Scientist: The target is an ILEI/PANDER domain-containing protein from a Planctomycetota bacterium: MRILICLLCAATSWCAALPDDAAKLVAAFEKKRTEIEAKAAAETAKEQDSLAKSLRKIQERESKAHHSEASITIKNYLDGLGAAPVATAKTNKSFPEFLKDLRVISQVYKSDDIQCGTASISVGVEAVKCDRGLTAAKVIDGKLALMKTCRTRADFDQLVTDLDALPAGAYVIMALQYDTGRDFPDSWIKCLRSLGAKEGLAGHVSYIFIGGKGMRAGEGIEIIGSDIIQYPPVNK

The starting minibinder is: SSPPDREMQRMLRQLERLLRRAERIARRGSRRGRRRARRLAKAIIRAAEAVSYRFLGRPVSKETESRLDALIERAWALYEAAQ

Predicted complex (target, then binder):
Amino acid sequence: MRILICLLCAATSWCAALPDDAAKLVAAFEKKRTEIEAKAAAETAKEQDSLAKSLRKIQERESKAHHSEASITIKNYLDGLGAAPVATAKTNKSFPEFLKDLRVISQVYKSDDIQCGTASISVGVEAVKCDRGLTAAKVIDGKLALMKTCRTRADFDQLVTDLDALPAGAYVIMALQYDTGRDFPDSWIKCLRSLGAKEGLAGHVSYIFIGGKGMRAGEGIEIIGSDIIQYPPVNK
Amino acid sequence: SSPPDREMQRMLRQLERLLRRAERIARRGSRRGRRRARRLAKAIIRAAEAVSYRFLGRPVSKETESRLDALIERAWALYEAAQ
């Protein structure tokens, strides 16, 4: 997770421009934020290591008992643990022709400004308006249409309802331009995983999701980064 | 309300007071005032994100979460208007 880079850049630009009382408040928050983020990253790494050790034991048990589906499922989870991959092509077998014309951009922050991030979603010449927040679009019968741009808890709750109502065969595209780093409810995480997400946890990072109704967790495409990201991804 | 919820409410009150001051500065209509209000709004947005991060996963009420949402949207509205 690359939240610290974005937050640090923004913090340094603000302290010089504020009245003394506001500058002290901002400086105090920035110091605590950096400490909290470092501790959270360290704690997450420790918990991931502990989980991986436990899951490897369970994987070995299930393999020895000839429960190959369970063993493979655990292996797939472990292979994704602790990684923030640029992009994967491992889920192409369930996606239709529109993917070759799909272009998605996500940037939560520019290097020095919280408002200059960008997002875009297009299929060929068709595009939807993206804005600050998480923009979700649907593709049904090859037609791209805006669903919602989410910025508040109520927006996300409504989007969960709308996503649950999508017909079989619908595809979903999401791009994040801005993130406030708030808790996501279990219903949102569960909703994303029901559309093919594996991680489904996005905060203070650039995030692209391409999924669909009926996909199993991990069958969608998730791209996560601390800087501008895109689909199709750019390889070095 | 829980102790984390009361702490979060105190921090939000501080940011709300600062936002009201920034809005008053912007309403004066001067170019200097609008520029200062824009900078204050940006600082309030970042501080609100820090508050959100501080209380991530802690037991805070839905009312307090909505108050944070409203603060953030109001600060963005000021930032966009004060050009």

Colleague: All the structures and effects here are computed predictions about the interface, not measurements.

Scientist: The first step is L56→K/S66→D. The binder's loop residue L56 rests on target D183, while S66 in helix 3 has no stable partner. What happens?

Colleague: The predicted effect is strongly positive, and this becomes the baseline. The binder shifts, and K56 forms a salt bridge with target D183 and a hydrogen bond to the G181 backbone. D66 grazes target R153. Better charge matching probably helps, though neither change is tested alone.

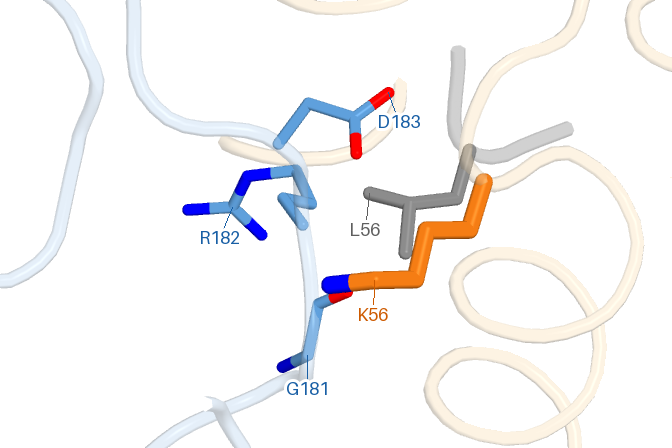
L56→K near target G181, R182 and D183, with the old side chain gray, the new one orange and target residues blue. Here and below, any dashes link polar atoms that lie close in one sampled model; the text goes by what most predictions agree on, which may be fewer bonds.

Scientist: What about D69→W/E73→L in helix 3? D69 touches target T152, hydrogen-bonds to the R153 backbone and pairs with R182. E73 forms salt bridges with target R132 and R151.

Colleague: The calculation strongly disfavors it. In a shifted pose, W69 spreads over target R132, R151 and Y178 through T180, while L73 touches R132 and R151. The added packing apparently cannot replace acids facing these arginines.

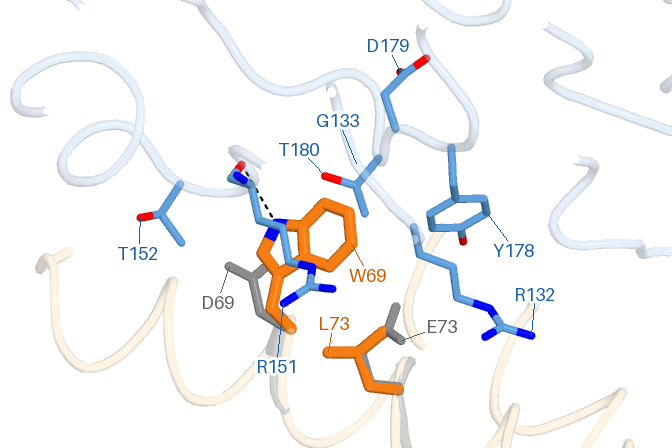
D69→W/E73→L with target R132, R151, Y178 and T180, the old binder overlaid on the new pose.

Scientist: And K42→F/K56→H? K42 in helix 2 lies against target I114, and K56 holds target G181 and D183.

Colleague: The predicted effect is large and negative. The binder has no reliable placement, so contacts cannot explain it.

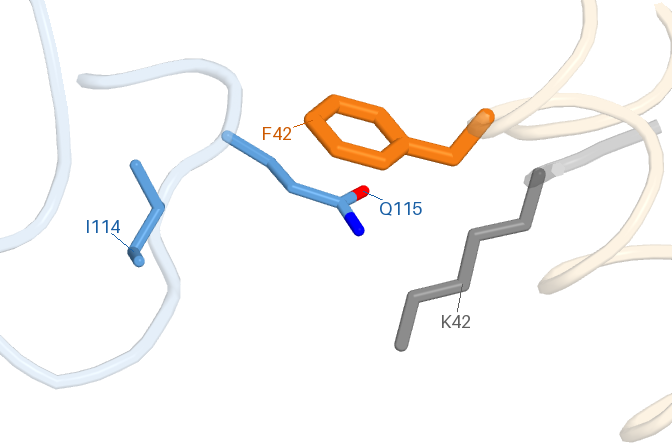
K42→F beside target I114 and Q115.

Scientist: Next is L68→E/D69→S in helix 3. L68 has no lasting target contact, while D69 engages target T152, R153 and R182.

Colleague: This is heavily disfavored. The binder moves, E68 finds no partner, and S69 keeps only target T152. Losing the aspartate's salt bridge and backbone bond is a likely cause, though replacing L68 could also disturb the binder's fold.

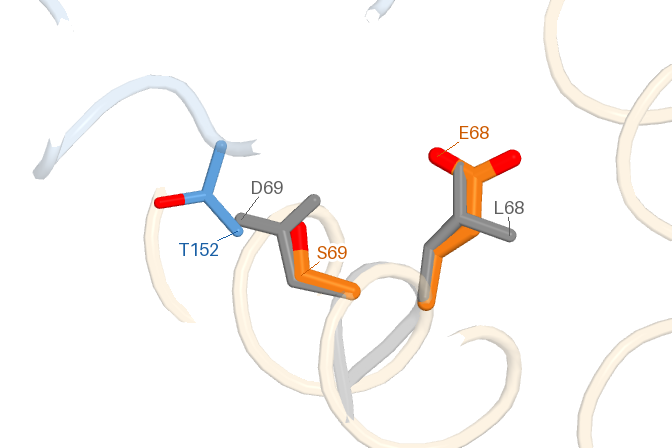
L68→E/D69→S with target T152, the old binder overlaid on the new pose.

Scientist: How does R46→L/A47→K fare? In helix 2, R46 leans on target I114, and A47 makes no consistent contact.

Colleague: The calculation favors it, and both changes join the baseline. L46 still meets target I114, while K47 has no partner. As the pose adjusts, binder W76 also reaches I114, and K56 loses its backbone bond. A more hydrophobic setting may suit that isoleucine.

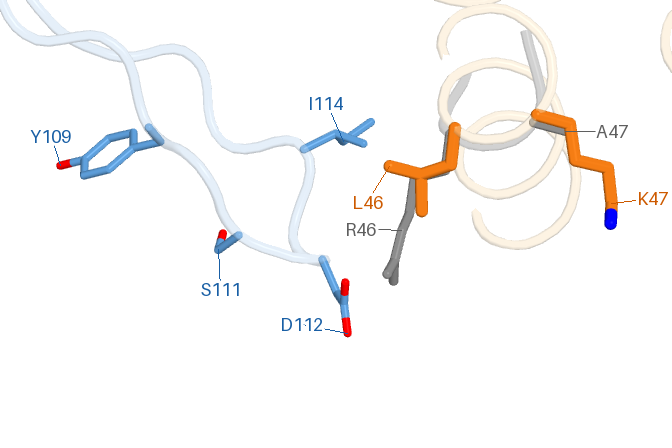
R46→L/A47→K near target Y109, S111, D112 and I114.

Scientist: Then I45→A/I72→L? I45 in helix 2 sits against target I114, and I72 in helix 3 against target T180.

Colleague: A strongly negative effect is predicted, with no dependable pose. Alanine removes bulk and leucine moves a branch point, so close shape matching may matter at either site.

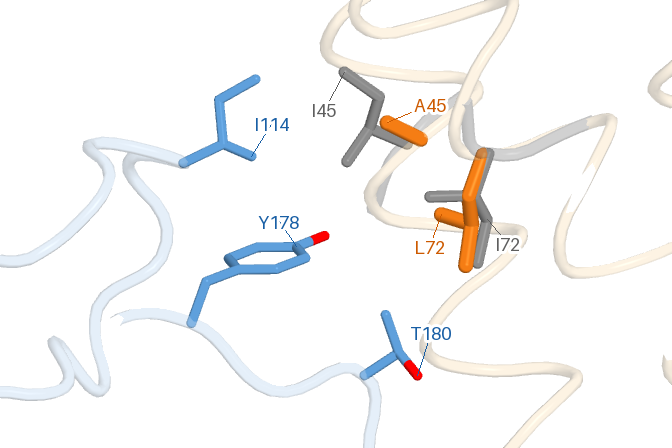
I45→A/I72→L overlaid on the earlier pose, with target I114, Y178 and T180.

Scientist: Consider E49→F/E73→D. E49 in helix 2 touches and hydrogen-bonds to target Y178, and E73 bridges target R132 and R151.

Colleague: That pair is strongly disfavored, and the binder's position becomes uncertain. Phenylalanine cannot make the glutamate's hydrogen bond, and aspartate has less reach, but either explanation is an inference.

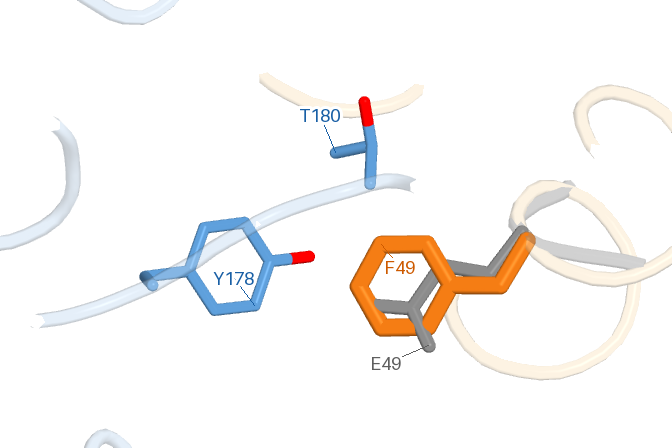
E49→F overlaid on the earlier pose, with target Y178 and T180.

Scientist: What of K62→N/E65→I in helix 3? K62 lies against target R153, positive beside positive, and E65 only brushes that arginine.

Colleague: The predicted effect is positive, giving a new baseline. Both N62 and I65 settle against target R153, and binder Y79 gains a hydrogen bond to target D113. Plausibly, asparagine relieves repulsion while isoleucine covers the arginine's nonpolar stem.

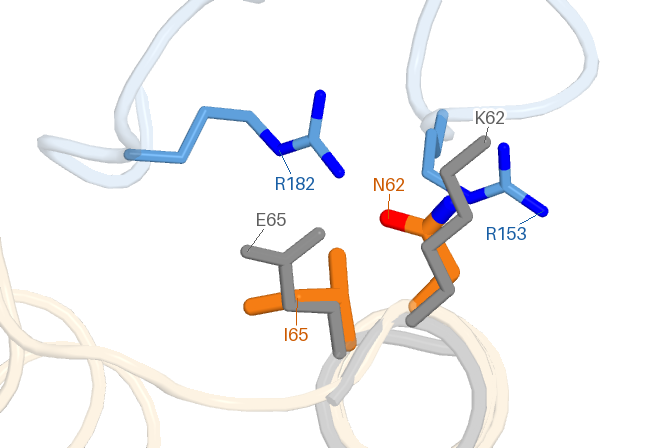
K62→N/E65→I beside target R153 and R182.

Scientist: Now F55→L/E73→D. F55 in helix 2 skims target D183, and E73 still pairs with target R132 and R151.

Colleague: It is disfavored by a wide margin. L55 has no regular target contact, yet D73 keeps both salt bridges. The contacts do not explain so large a drop.

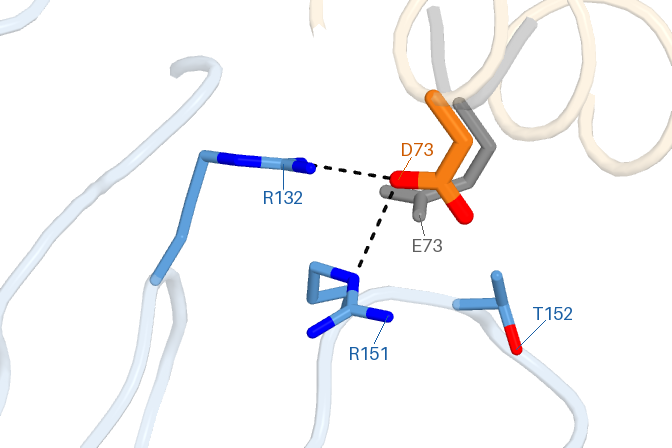
E73→D with target R132, R151 and T152.

Scientist: And K42→Y/E73→L? K42 now has a salt bridge and a backbone hydrogen bond with target D113, and touches I114. E73 holds its two target arginines.

Colleague: The prediction is sharply negative, and no trustworthy pose emerges. Both changes remove a charge used in salt bridges, which may be why.

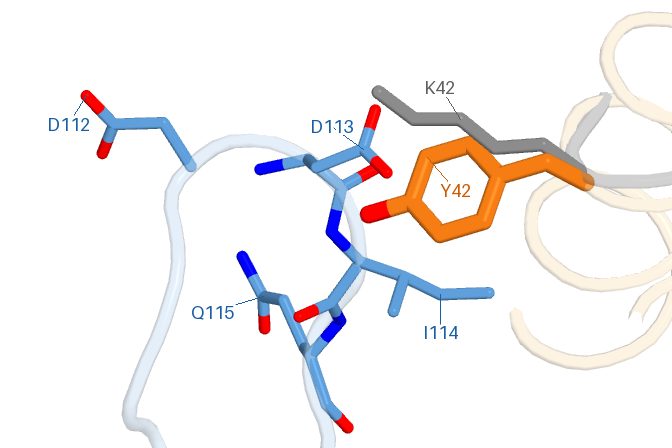
K42→Y overlaid on the earlier pose, with target D112, D113, I114 and Q115.

Scientist: What does S52→Q/E73→Q do? S52 in helix 2 hydrogen-bonds to the target's T180 backbone, and E73 has the same arginine partners.

Colleague: The calculation disfavors it. Q52 merely grazes target T180, G181 and R182. Q73 hydrogen-bonds to target R132 and touches R151 and T152, without salt bridges. The lost charge, the lost serine bond or both could be responsible.

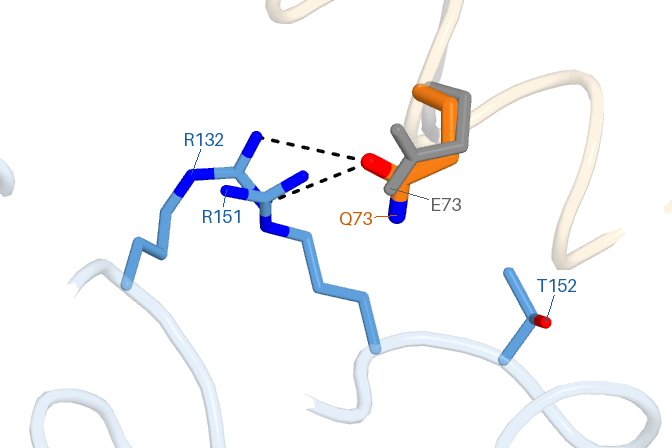
E73→Q with target R132, R151 and T152, the old binder overlaid on the new pose.

Scientist: Take K42→N/Y53→L in helix 2. K42 engages target D113 and I114, while Y53 lightly touches target H204.

Colleague: The predicted effect is about neutral, so the baseline stays. N42 keeps only target I114, and L53 meets the target's own I72. The D113 salt bridge may be dispensable, unless the leucine compensates for it.

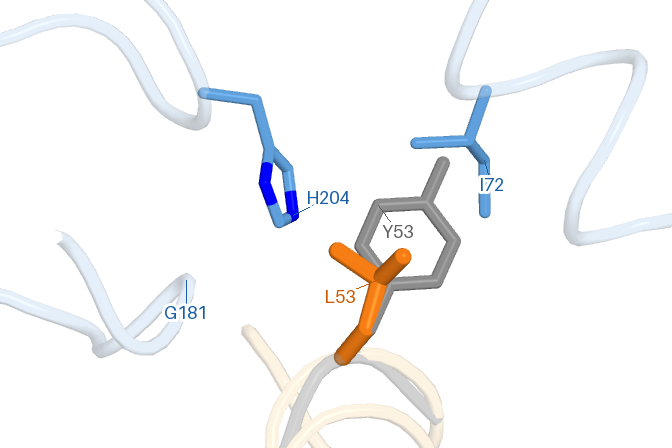
Y53→L with target I72, G181 and H204, the old binder overlaid on the new pose.

Scientist: How about K56→R/D69→S? K56 rests on target D183, and D69 contacts target T152, R153 and R182.

Colleague: This comes out strongly negative in the calculation. R56 lies against target R182, and S69 again retains only T152. Binder S52, I65 and I72 lose contacts too. Each step replacing D69 fares much worse, which points to the aspartate without isolating it.

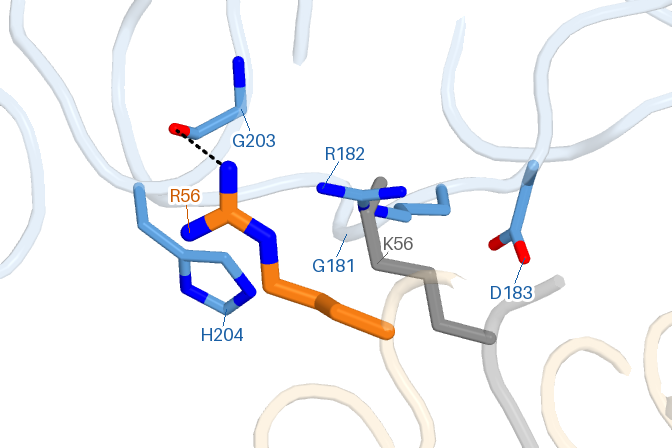
K56→R near target G181, R182, D183 and H204.

Scientist: And S52→P/E73→N? S52 bonds to the target's T180 backbone, and E73 to target R132 and R151.

Colleague: It is heavily disfavored, leaving no credible placement. Proline removes the hydroxyl and may distort helix 2, while asparagine lacks the glutamate's charge and length.

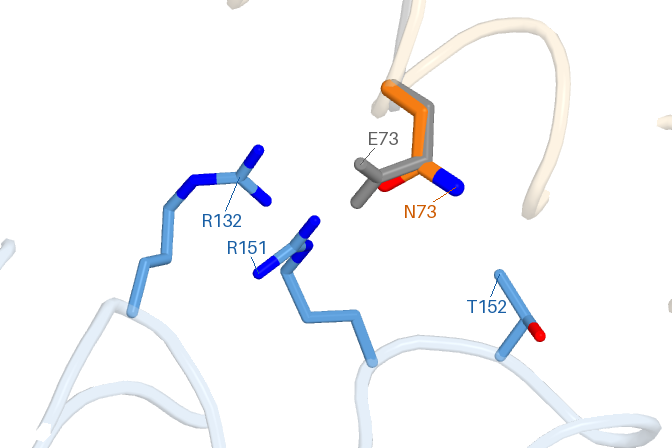
E73→N overlaid on the earlier pose, with target R132, R151 and T152.

Scientist: What about R38→M/K42→R in helix 2? R38 just reaches target D113, and K42 holds D113 and I114.

Colleague: The calculation shows little preference, and neither change is kept. M38 has no settled contact, and R42 hydrogen-bonds to the target's D112 backbone instead. Position 42 seems to accept several polar residues.

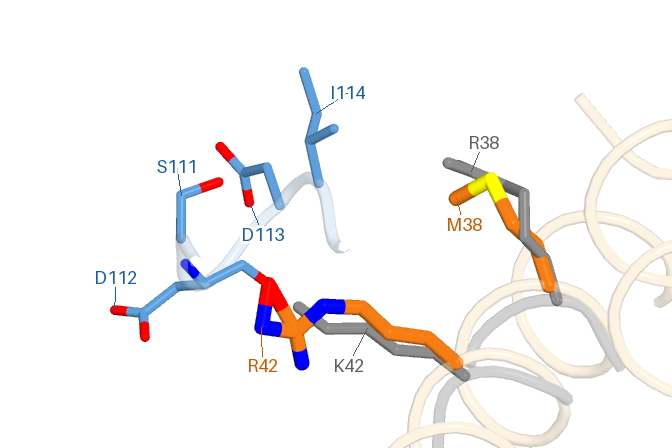
R38→M/K42→R near target S111, D112, D113 and I114.

Scientist: Which design is best overall?

Colleague: The baseline carrying R46→L/A47→K/L56→K/K62→N/E65→I/S66→D is strongly favored over the start and has a confidently predicted interface: SSPPDREMQRMLRQLERLLRRAERIARRGSRRGRRRARRLAKAIILKAEAVSYRFKGRPVSNETIDRLDALIERAWALYEAAQ

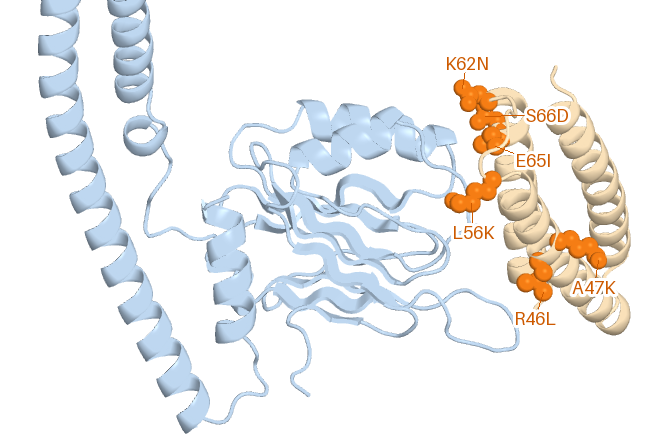
The final complex, with the target pale blue, the binder pale orange and side chains that differ from the start as orange spheres.

Scientist: So what does this target want from a binder?

Colleague: The predictions favor acids on helix 3 facing the target's arginines: D69 for R182, E73 for R132 and R151, and D66 for R153. Beside target R153, they also favor uncharged N62 and I65 over the original lysine and glutamate.

Hydrophobic packing comes from binder I45, W76 and Y79 around target I114, and binder I72 on target T180. Binder E49 and the small S52 hydrogen-bond to target Y178 and the T180 backbone, respectively, while the loop's K56 and G57 meet target D183.

The predictions argue against replacing D69 or E73, even with aspartate at 73, reshaping the binder's two isoleucines at 45 and 72, putting aromatics at 42 or 49, or placing glutamine or proline at 52. Every step pairs two changes, so these individual preferences remain inferences.